# Designing a minibinder for integration host factor subunit beta

The target, bacterial integration host factor subunit beta: MTKSELISRLAARFPQLVTKDAELSVKMILDAMAKSLTEGQRIEIRGFGSFDLNYRPPRIGRNPKSGEKVHVPEKYVPHFKAGKEMRERVDYQKD

The starting binder: HHLSVMERIDAYANSSPDILRAARDKFVENLDKVVERLAKERPERAKMLREVAEALKEEIRAIFEGWIERAENQ

Predicted structure:
Amino acid sequence: MTKSELISRLAARFPQLVTKDAELSVKMILDAMAKSLTEGQRIEIRGFGSFDLNYRPPRIGRNPKSGEKVHVPEKYVPHFKAGKEMRERVDYQKD
Amino acid sequence: HHLSVMERIDAYANSSPDILRAARDKFVENLDKVVERLAKERPERAKMLREVAEALKEEIRAIFEGWIERAENQ
């Protein structure tokens, strides 16, 4: 779902508000969230581990069958890092 | 480099149910903190900001709940 689609769905739920007013409020909130989340990309699960977002830069790839150039956009991918407690549980299970 | 909130949410689309639940809760928590700050900075807009924020949280939850259901059925 795109940002524009989200804004439209939210504006429709408030039929007594002008569309621009609802859109401004959504944009204010989303922009403030993006700023706040810049340093807080980690997701921690107590007793389990954490997930970071790994950056993948944009690149030019090739379709291996046709040889045609393909633009591969930039992307962030979650990457799991096990916590100390989780590593110890796994070791006991293998024993 | 700067990611939009929607780009950050979309990064979790193929994650496990546990990761999806943690991410959902993190985004909702961040939204609540941001809305409270914005409401204090602009008291004249606080009521609208909180109303829109509740709807936005429901949409974010719906996105993650759909992904959780799919992941649990695989």

All structures and outcomes here are computed predictions, not measurements, and real binding may differ.

## The third helix and the flanking contacts

The first trial puts tyrosine in place of Val52 and leucine in place of Ala53. Computed binding goes down sharply from the starting design, our initial reference. Binder Val52 sits against target Ser25, Val26 and Ile29, where a large ring may not fit. The variant has no reliable pose, so crowding is only an inference.

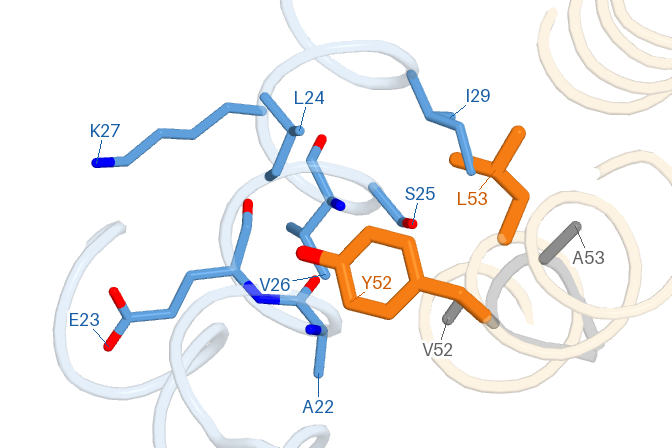
Binder Tyr52 and Leu53, overlaid on the earlier pose near target Val26 and Ile29, with old side chains gray, new ones orange and target residues blue. Dashes in these pictures mark polar contacts in a single prediction; the text goes by what most predictions agree on, which may be fewer bonds.

Next come proline in place of Leu3, alanine in place of Glu36 and leucine in place of Glu51. Computed binding holds level, and the reference stands. Proline keeps the contact with target Tyr76, and position 36 stays clear of the target. Binder Leu51 reaches target Leu17, without net benefit.

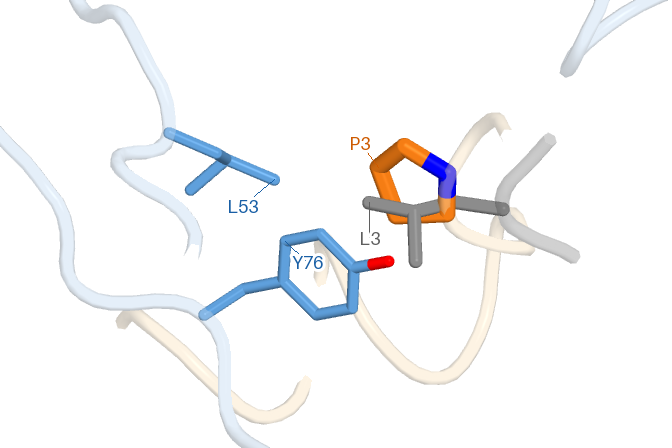
Proline in place of Leu3, near target Tyr76.

With tyrosine in place of Phe27, arginine in place of Glu51 and methionine in place of Ile63, the modelled interface is about as good, and nothing is kept. Tyrosine and methionine preserve contacts with target Leu37 and Met1, respectively, while arginine finds target Phe14.

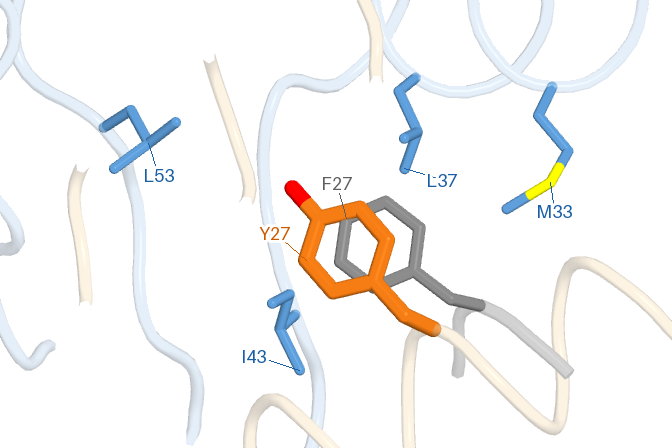
Tyrosine in place of Phe27, near target Leu37.

Histidine in place of Arg42 and leucine in place of Val52 follow. Computed binding goes up, making this the reference. Histidine settles against target Met28, which arginine only grazed. Leucine keeps target Val26 and trades Ser25 and Ile29 for Phe14. Its longer nonpolar chain plausibly suits that patch, though either replacement could be responsible.

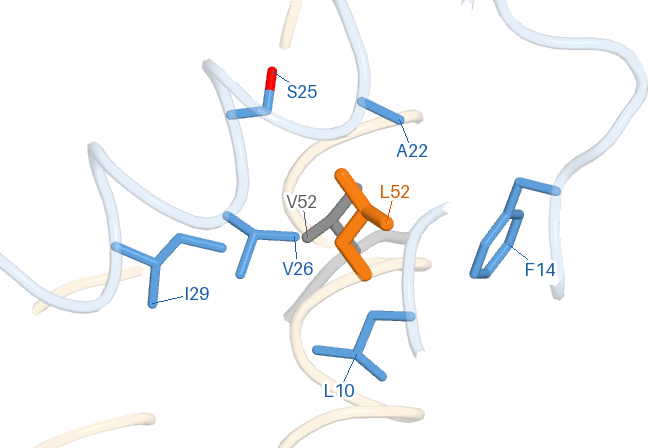
Leucine in place of Val52, near target Phe14 and Val26.

## The first helix and its neighbors

Given asparagine in place of both Val5 and Glu59, the modelled interface deteriorates severely, leaving no dependable pose. Valine nestles against target Leu30, Met33 and Ala34, while glutamate forms salt bridges with target Arg9 and Arg13. A neutral, polar amide probably serves neither role.

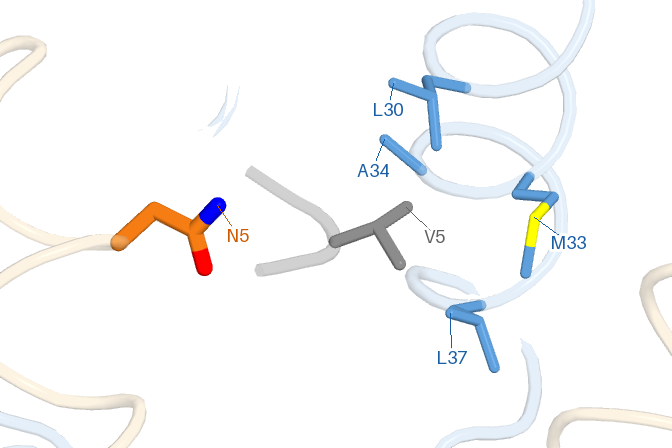
Asparagine in place of Val5, overlaid on the earlier pose near target Leu30, Met33 and Ala34.

The next trial has tyrosine in place of Asp18 and proline in place of Ala23. Computed binding goes down. Both original residues only brush the target, yet the binder moves and loses contacts with target Tyr76 and Ala34. Proline lacks a backbone hydrogen-bond donor and may distort the second helix.

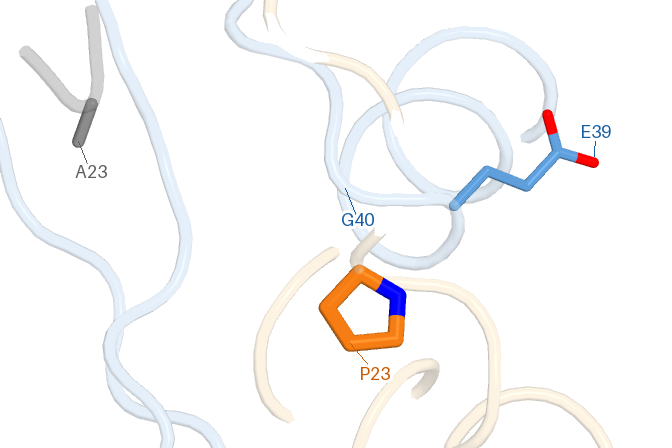
Proline in place of Ala23, near target Gly40, with the old binder overlaid on the new pose.

With lysine in place of Val5, isoleucine in place of Arg37 and alanine in place of Glu59, computed binding goes down steeply. No trustworthy pose emerges. Lysine would bring charge to the nonpolar patch at target Met33, and alanine cannot pair with the target's arginines. Binder Arg37 has little contact to lose.

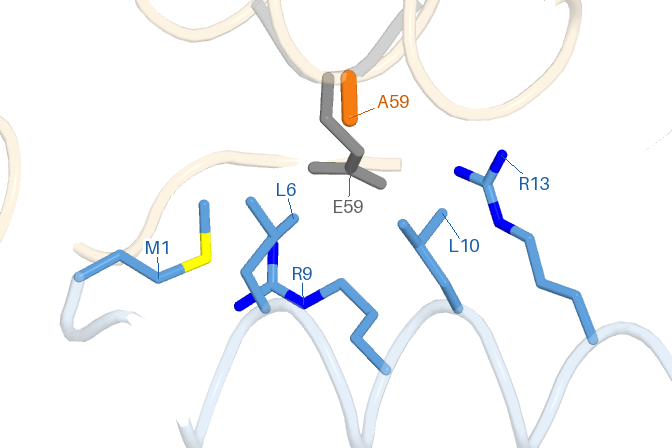
Alanine in place of Glu59, overlaid on the earlier pose near target Arg9 and Arg13.

Threonine in place of Ser4 and leucine in place of Arg8 come next. The modelled interface improves, and both join the reference. Leucine gives up arginine's hydrogen bonds to target Thr38 and Gln41 but stays against Leu37 and Leu53, suggesting that nonpolar contact matters more here. Threonine only skims target Ala34.

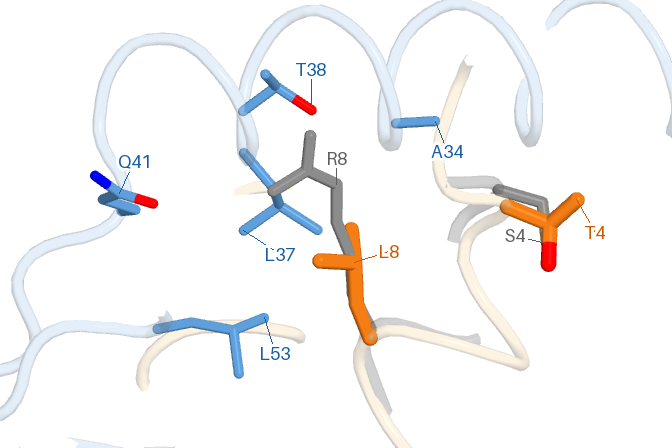
Leucine in place of Arg8 and threonine in place of Ser4, near target Ala34, Leu37 and Leu53.

## The second helix and the target's nonpolar face

This trial combines glutamate in place of Asp18, valine in place of Ile19 and leucine in place of Glu51. Computed binding goes up, and all three carry forward. Neither of the first two holds a target contact, and isoleucine's contact with target Phe51 disappears. Binder Leu51 now rests on target Phe14, a sensible hydrophobic match, although it brought no gain with different partners earlier.

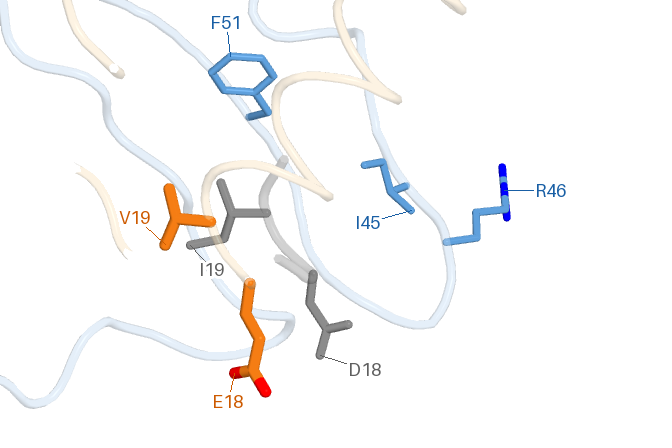
Valine in place of Ile19 and glutamate in place of Asp18, near target Ile45 and Phe51.

With leucine in place of Ala11, methionine in place of Phe27 and alanine in place of Val34, the modelled interface deteriorates. Leucine swaps target Pro78 for Tyr76, and methionine keeps Leu37. Alanine touches target Ala32 but no longer Met33, possibly leaving a gap.

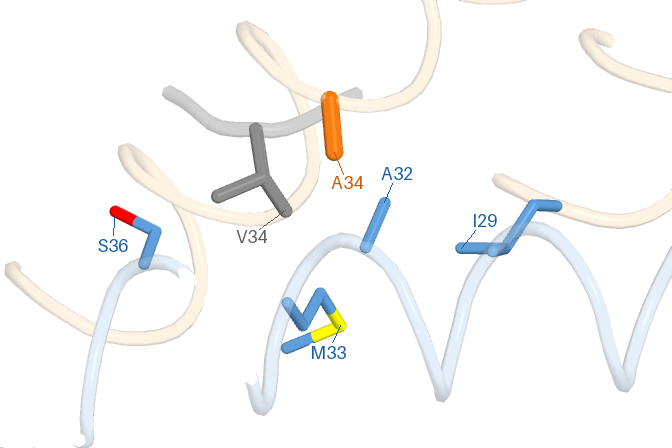
Alanine in place of Val34, near target Ala32 and Met33.

Next are isoleucine in place of Val5, methionine in place of Leu38 and tyrosine in place of Leu51. Computed binding goes down a long way. Each keeps its predecessor's partners, so their contacts do not explain the drop. Elsewhere, binder His42 loses target Met28, and binder Arg45 loses a hydrogen bond to the backbone of target Asp21, hinting at a disturbed fit.

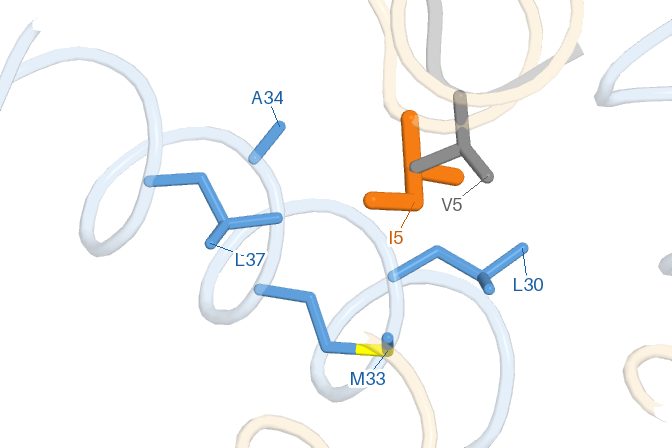
Isoleucine in place of Val5, near target Leu30, Met33 and Ala34.

Proline in place of Met6 and arginine in place of Lys26 leave computed binding about unchanged, so the reference stays. Proline retains target Lys3 and exchanges Met1 for Thr2. Arginine, long and positive like lysine, still leans on target Ile43.

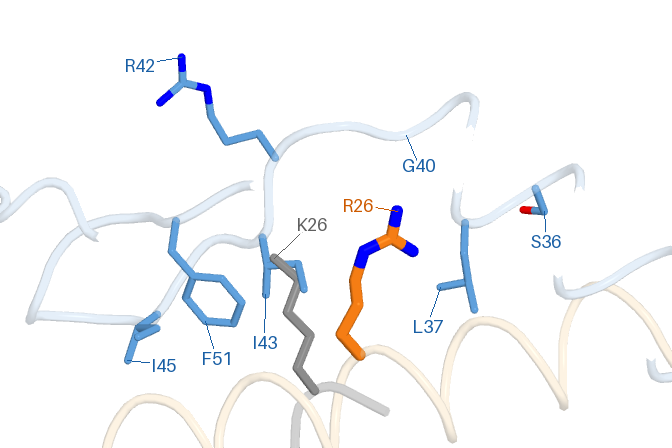
Arginine in place of Lys26, near target Ile43.

When the binder carries leucine in place of Ala23 and tyrosine in place of Leu38, the modelled interface deteriorates. Both gain contacts, leucine with target Phe51 and tyrosine with target Ala32. However, binder His42 leaves target Met28, and binder Arg45 loses hydrogen bonds to target Asp21 and Ser25. The ring may push these neighbors away.

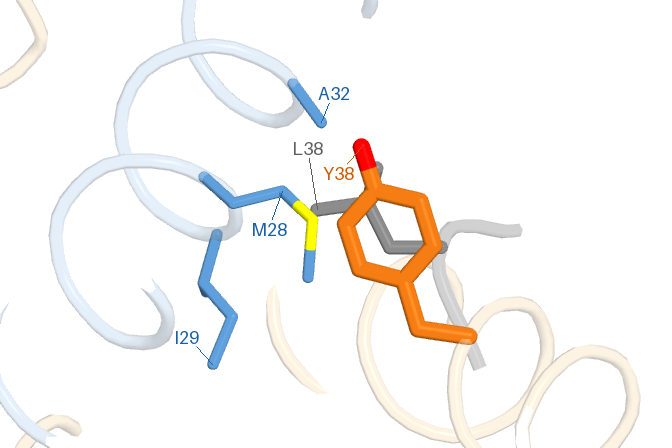
Tyrosine in place of Leu38, near target Met28, Ile29 and Ala32.

## Positions across the binder's three helices

Aspartate in place of Tyr12 accompanies proline in place of Glu58. Computed binding goes down drastically, and the pose changes. Tyrosine's contacts with target Phe51, Leu53 and Pro78 vanish, as does glutamate's salt bridge to target Arg13. Aspartate is ill suited to a nonpolar surface, and proline may also bend the third helix.

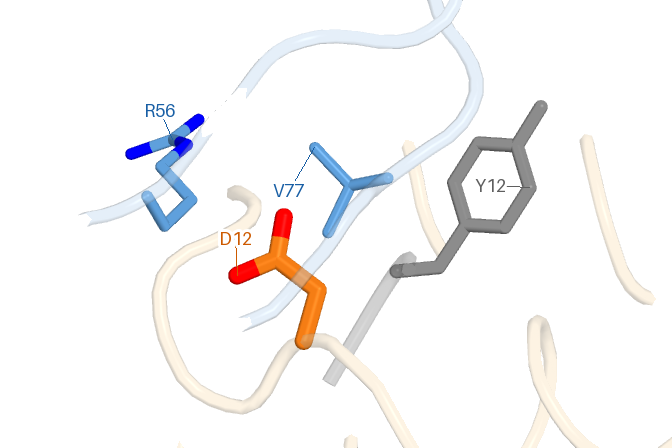
Aspartate in place of Tyr12, near target Arg56 and Val77, with the old binder overlaid on the new pose.

For methionine in place of Lys26 and histidine in place of Glu29, computed binding is much the same, and neither is retained. Methionine adds target Phe51 to the existing Ile43 contact, and histidine just reaches Ile43. Extra contact here apparently counts for little.

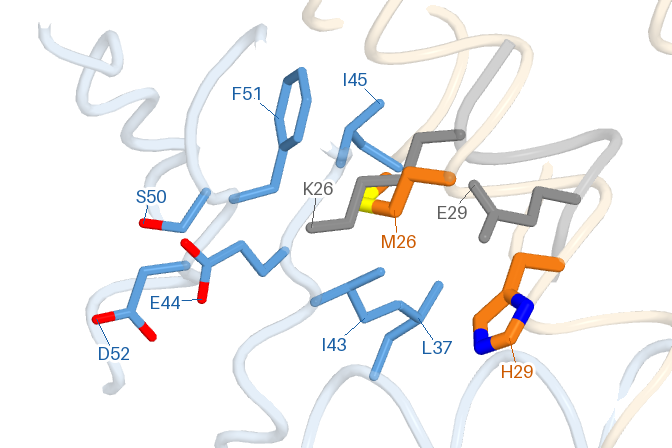
Methionine in place of Lys26 and histidine in place of Glu29, near target Ile43 and Phe51.

Proline in place of Met6 returns, now with valine in place of Leu31. The modelled interface improves, giving a new reference. Proline keeps target Lys3 but not Met1, and valine keeps Met33. Other contacts are lost, so the gain has no clear explanation. Proline is generally easier to accommodate in a helix's first turn, as here, than farther along.

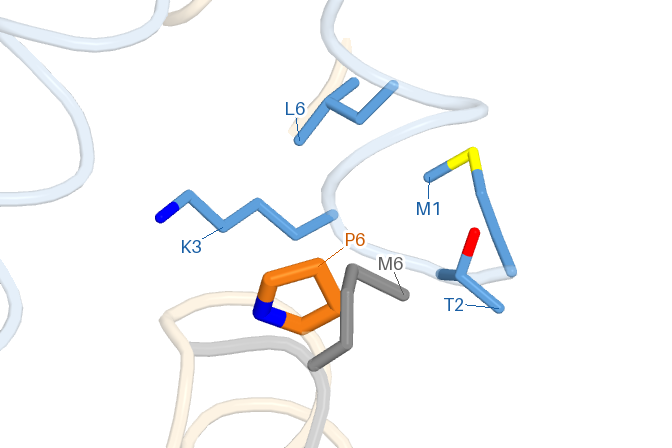
Proline in place of Met6, near target Met1 and Lys3.

With lysine in place of His1, valine in place of Tyr12 and tyrosine in place of Leu52, the modelled interface deteriorates greatly. Position 1 remains free, and valine loses target Leu53. Binder Tyr52 adds target Leu10 and Ser25 to leucine's partners, but binder Arg45 loses its hydrogen bond to Ser25. Again, the ring may be too bulky.

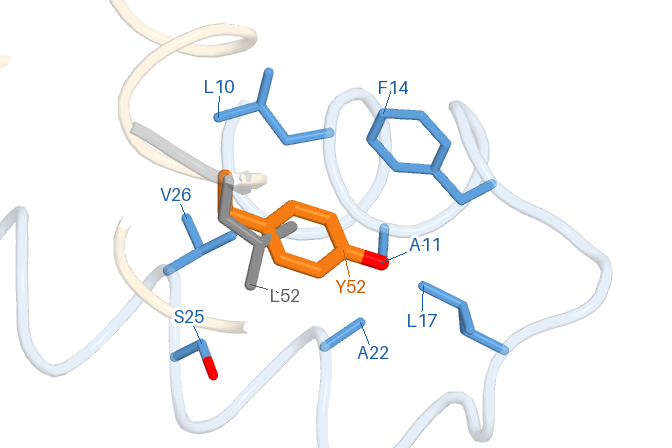
Tyrosine in place of Leu52, near target Phe14 and Val26, with the old binder overlaid on the new pose.

Methionine in place of His2, glutamate in place of Asp25 and arginine in place of Lys26 follow. Computed binding goes up, and the reference adopts all three. In an altered pose, methionine lies against target Ala34 and Lys35, where histidine had no lasting contact. The other two make no stable target contact, so methionine is the likeliest contributor, though it is never tested alone.

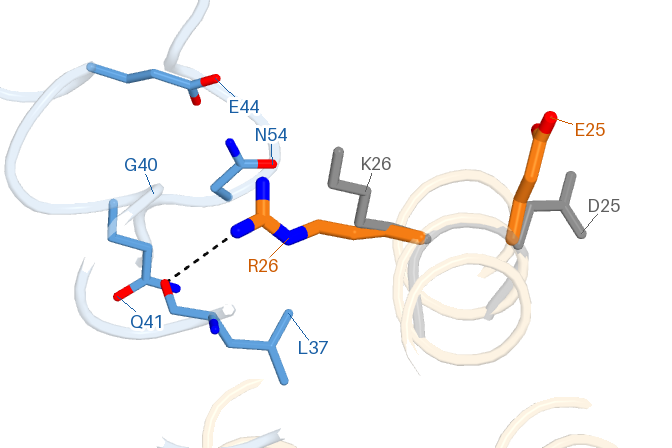
Arginine in place of Lys26 and glutamate in place of Asp25, near target Gly40 and Gln41, with the old binder overlaid on the new pose.

Given isoleucine in place of Leu38, glutamine in place of His42 and arginine in place of Glu58, computed binding goes down heavily. The binder shifts, isoleucine loses target Ala32, and glutamine scarcely meets Met28. Arginine sets a positive charge beside target Arg13, probably turning a salt bridge into repulsion.

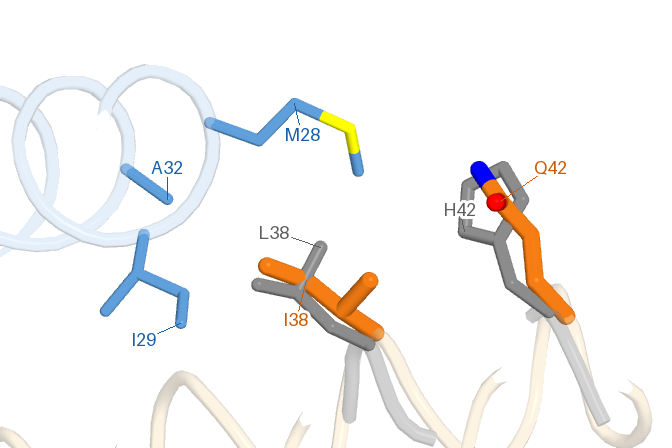
Isoleucine in place of Leu38 and glutamine in place of His42, near target Met28 and Ala32, with the old binder overlaid on the new pose.

## What the target wants across the interface

The best design is the reference that gained Met2, Glu25 and Arg26, with computed binding far above the start: HMLTVPELIDAYANSSPEVLRAARERFVENVDKVVERLAKEHPERAKMLRLLAEALKEEIRAIFEGWIERAENQ

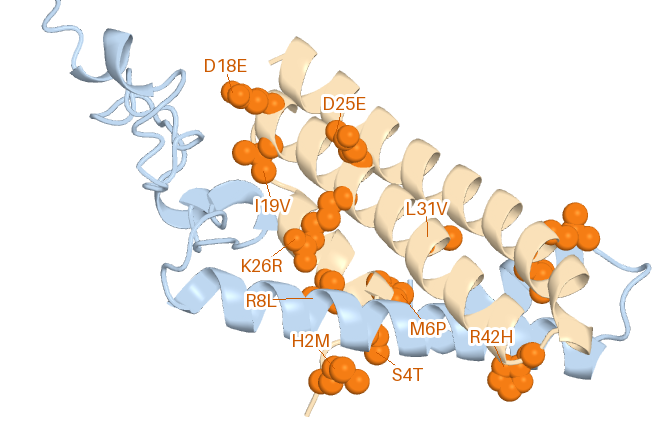
The final complex, with the target pale blue, the binder pale orange and side chains that differ from the start as orange spheres.

The predictions favor modestly sized nonpolar side chains along the target's helices, though every trial combines replacements, so individual roles are inferred. Binder Val5 meets target Leu30, Met33 and Ala34, while binder Leu8 and Phe27 cover target Leu37. Binder Val31 and Val34 lie on target Met33, binder Leu38 and His42 on target Met28, and binder Leu51 and Leu52 on target Phe14.

Around this core, the predictions favor complementary charges: binder Arg45 for target Asp21, and binder Glu58 and Glu59 for target Arg13 and Arg9, respectively.

They disfavor polar residues at binder position 5, tyrosine at 38 or 52, removal of the glutamates at 58 and 59, and proline well inside a helix. Even conservative swaps at 5 and 38 accompany large predicted losses. Tyr12 also seems worth keeping, since both trials replacing it fare badly, although it is not among the final design's contacts.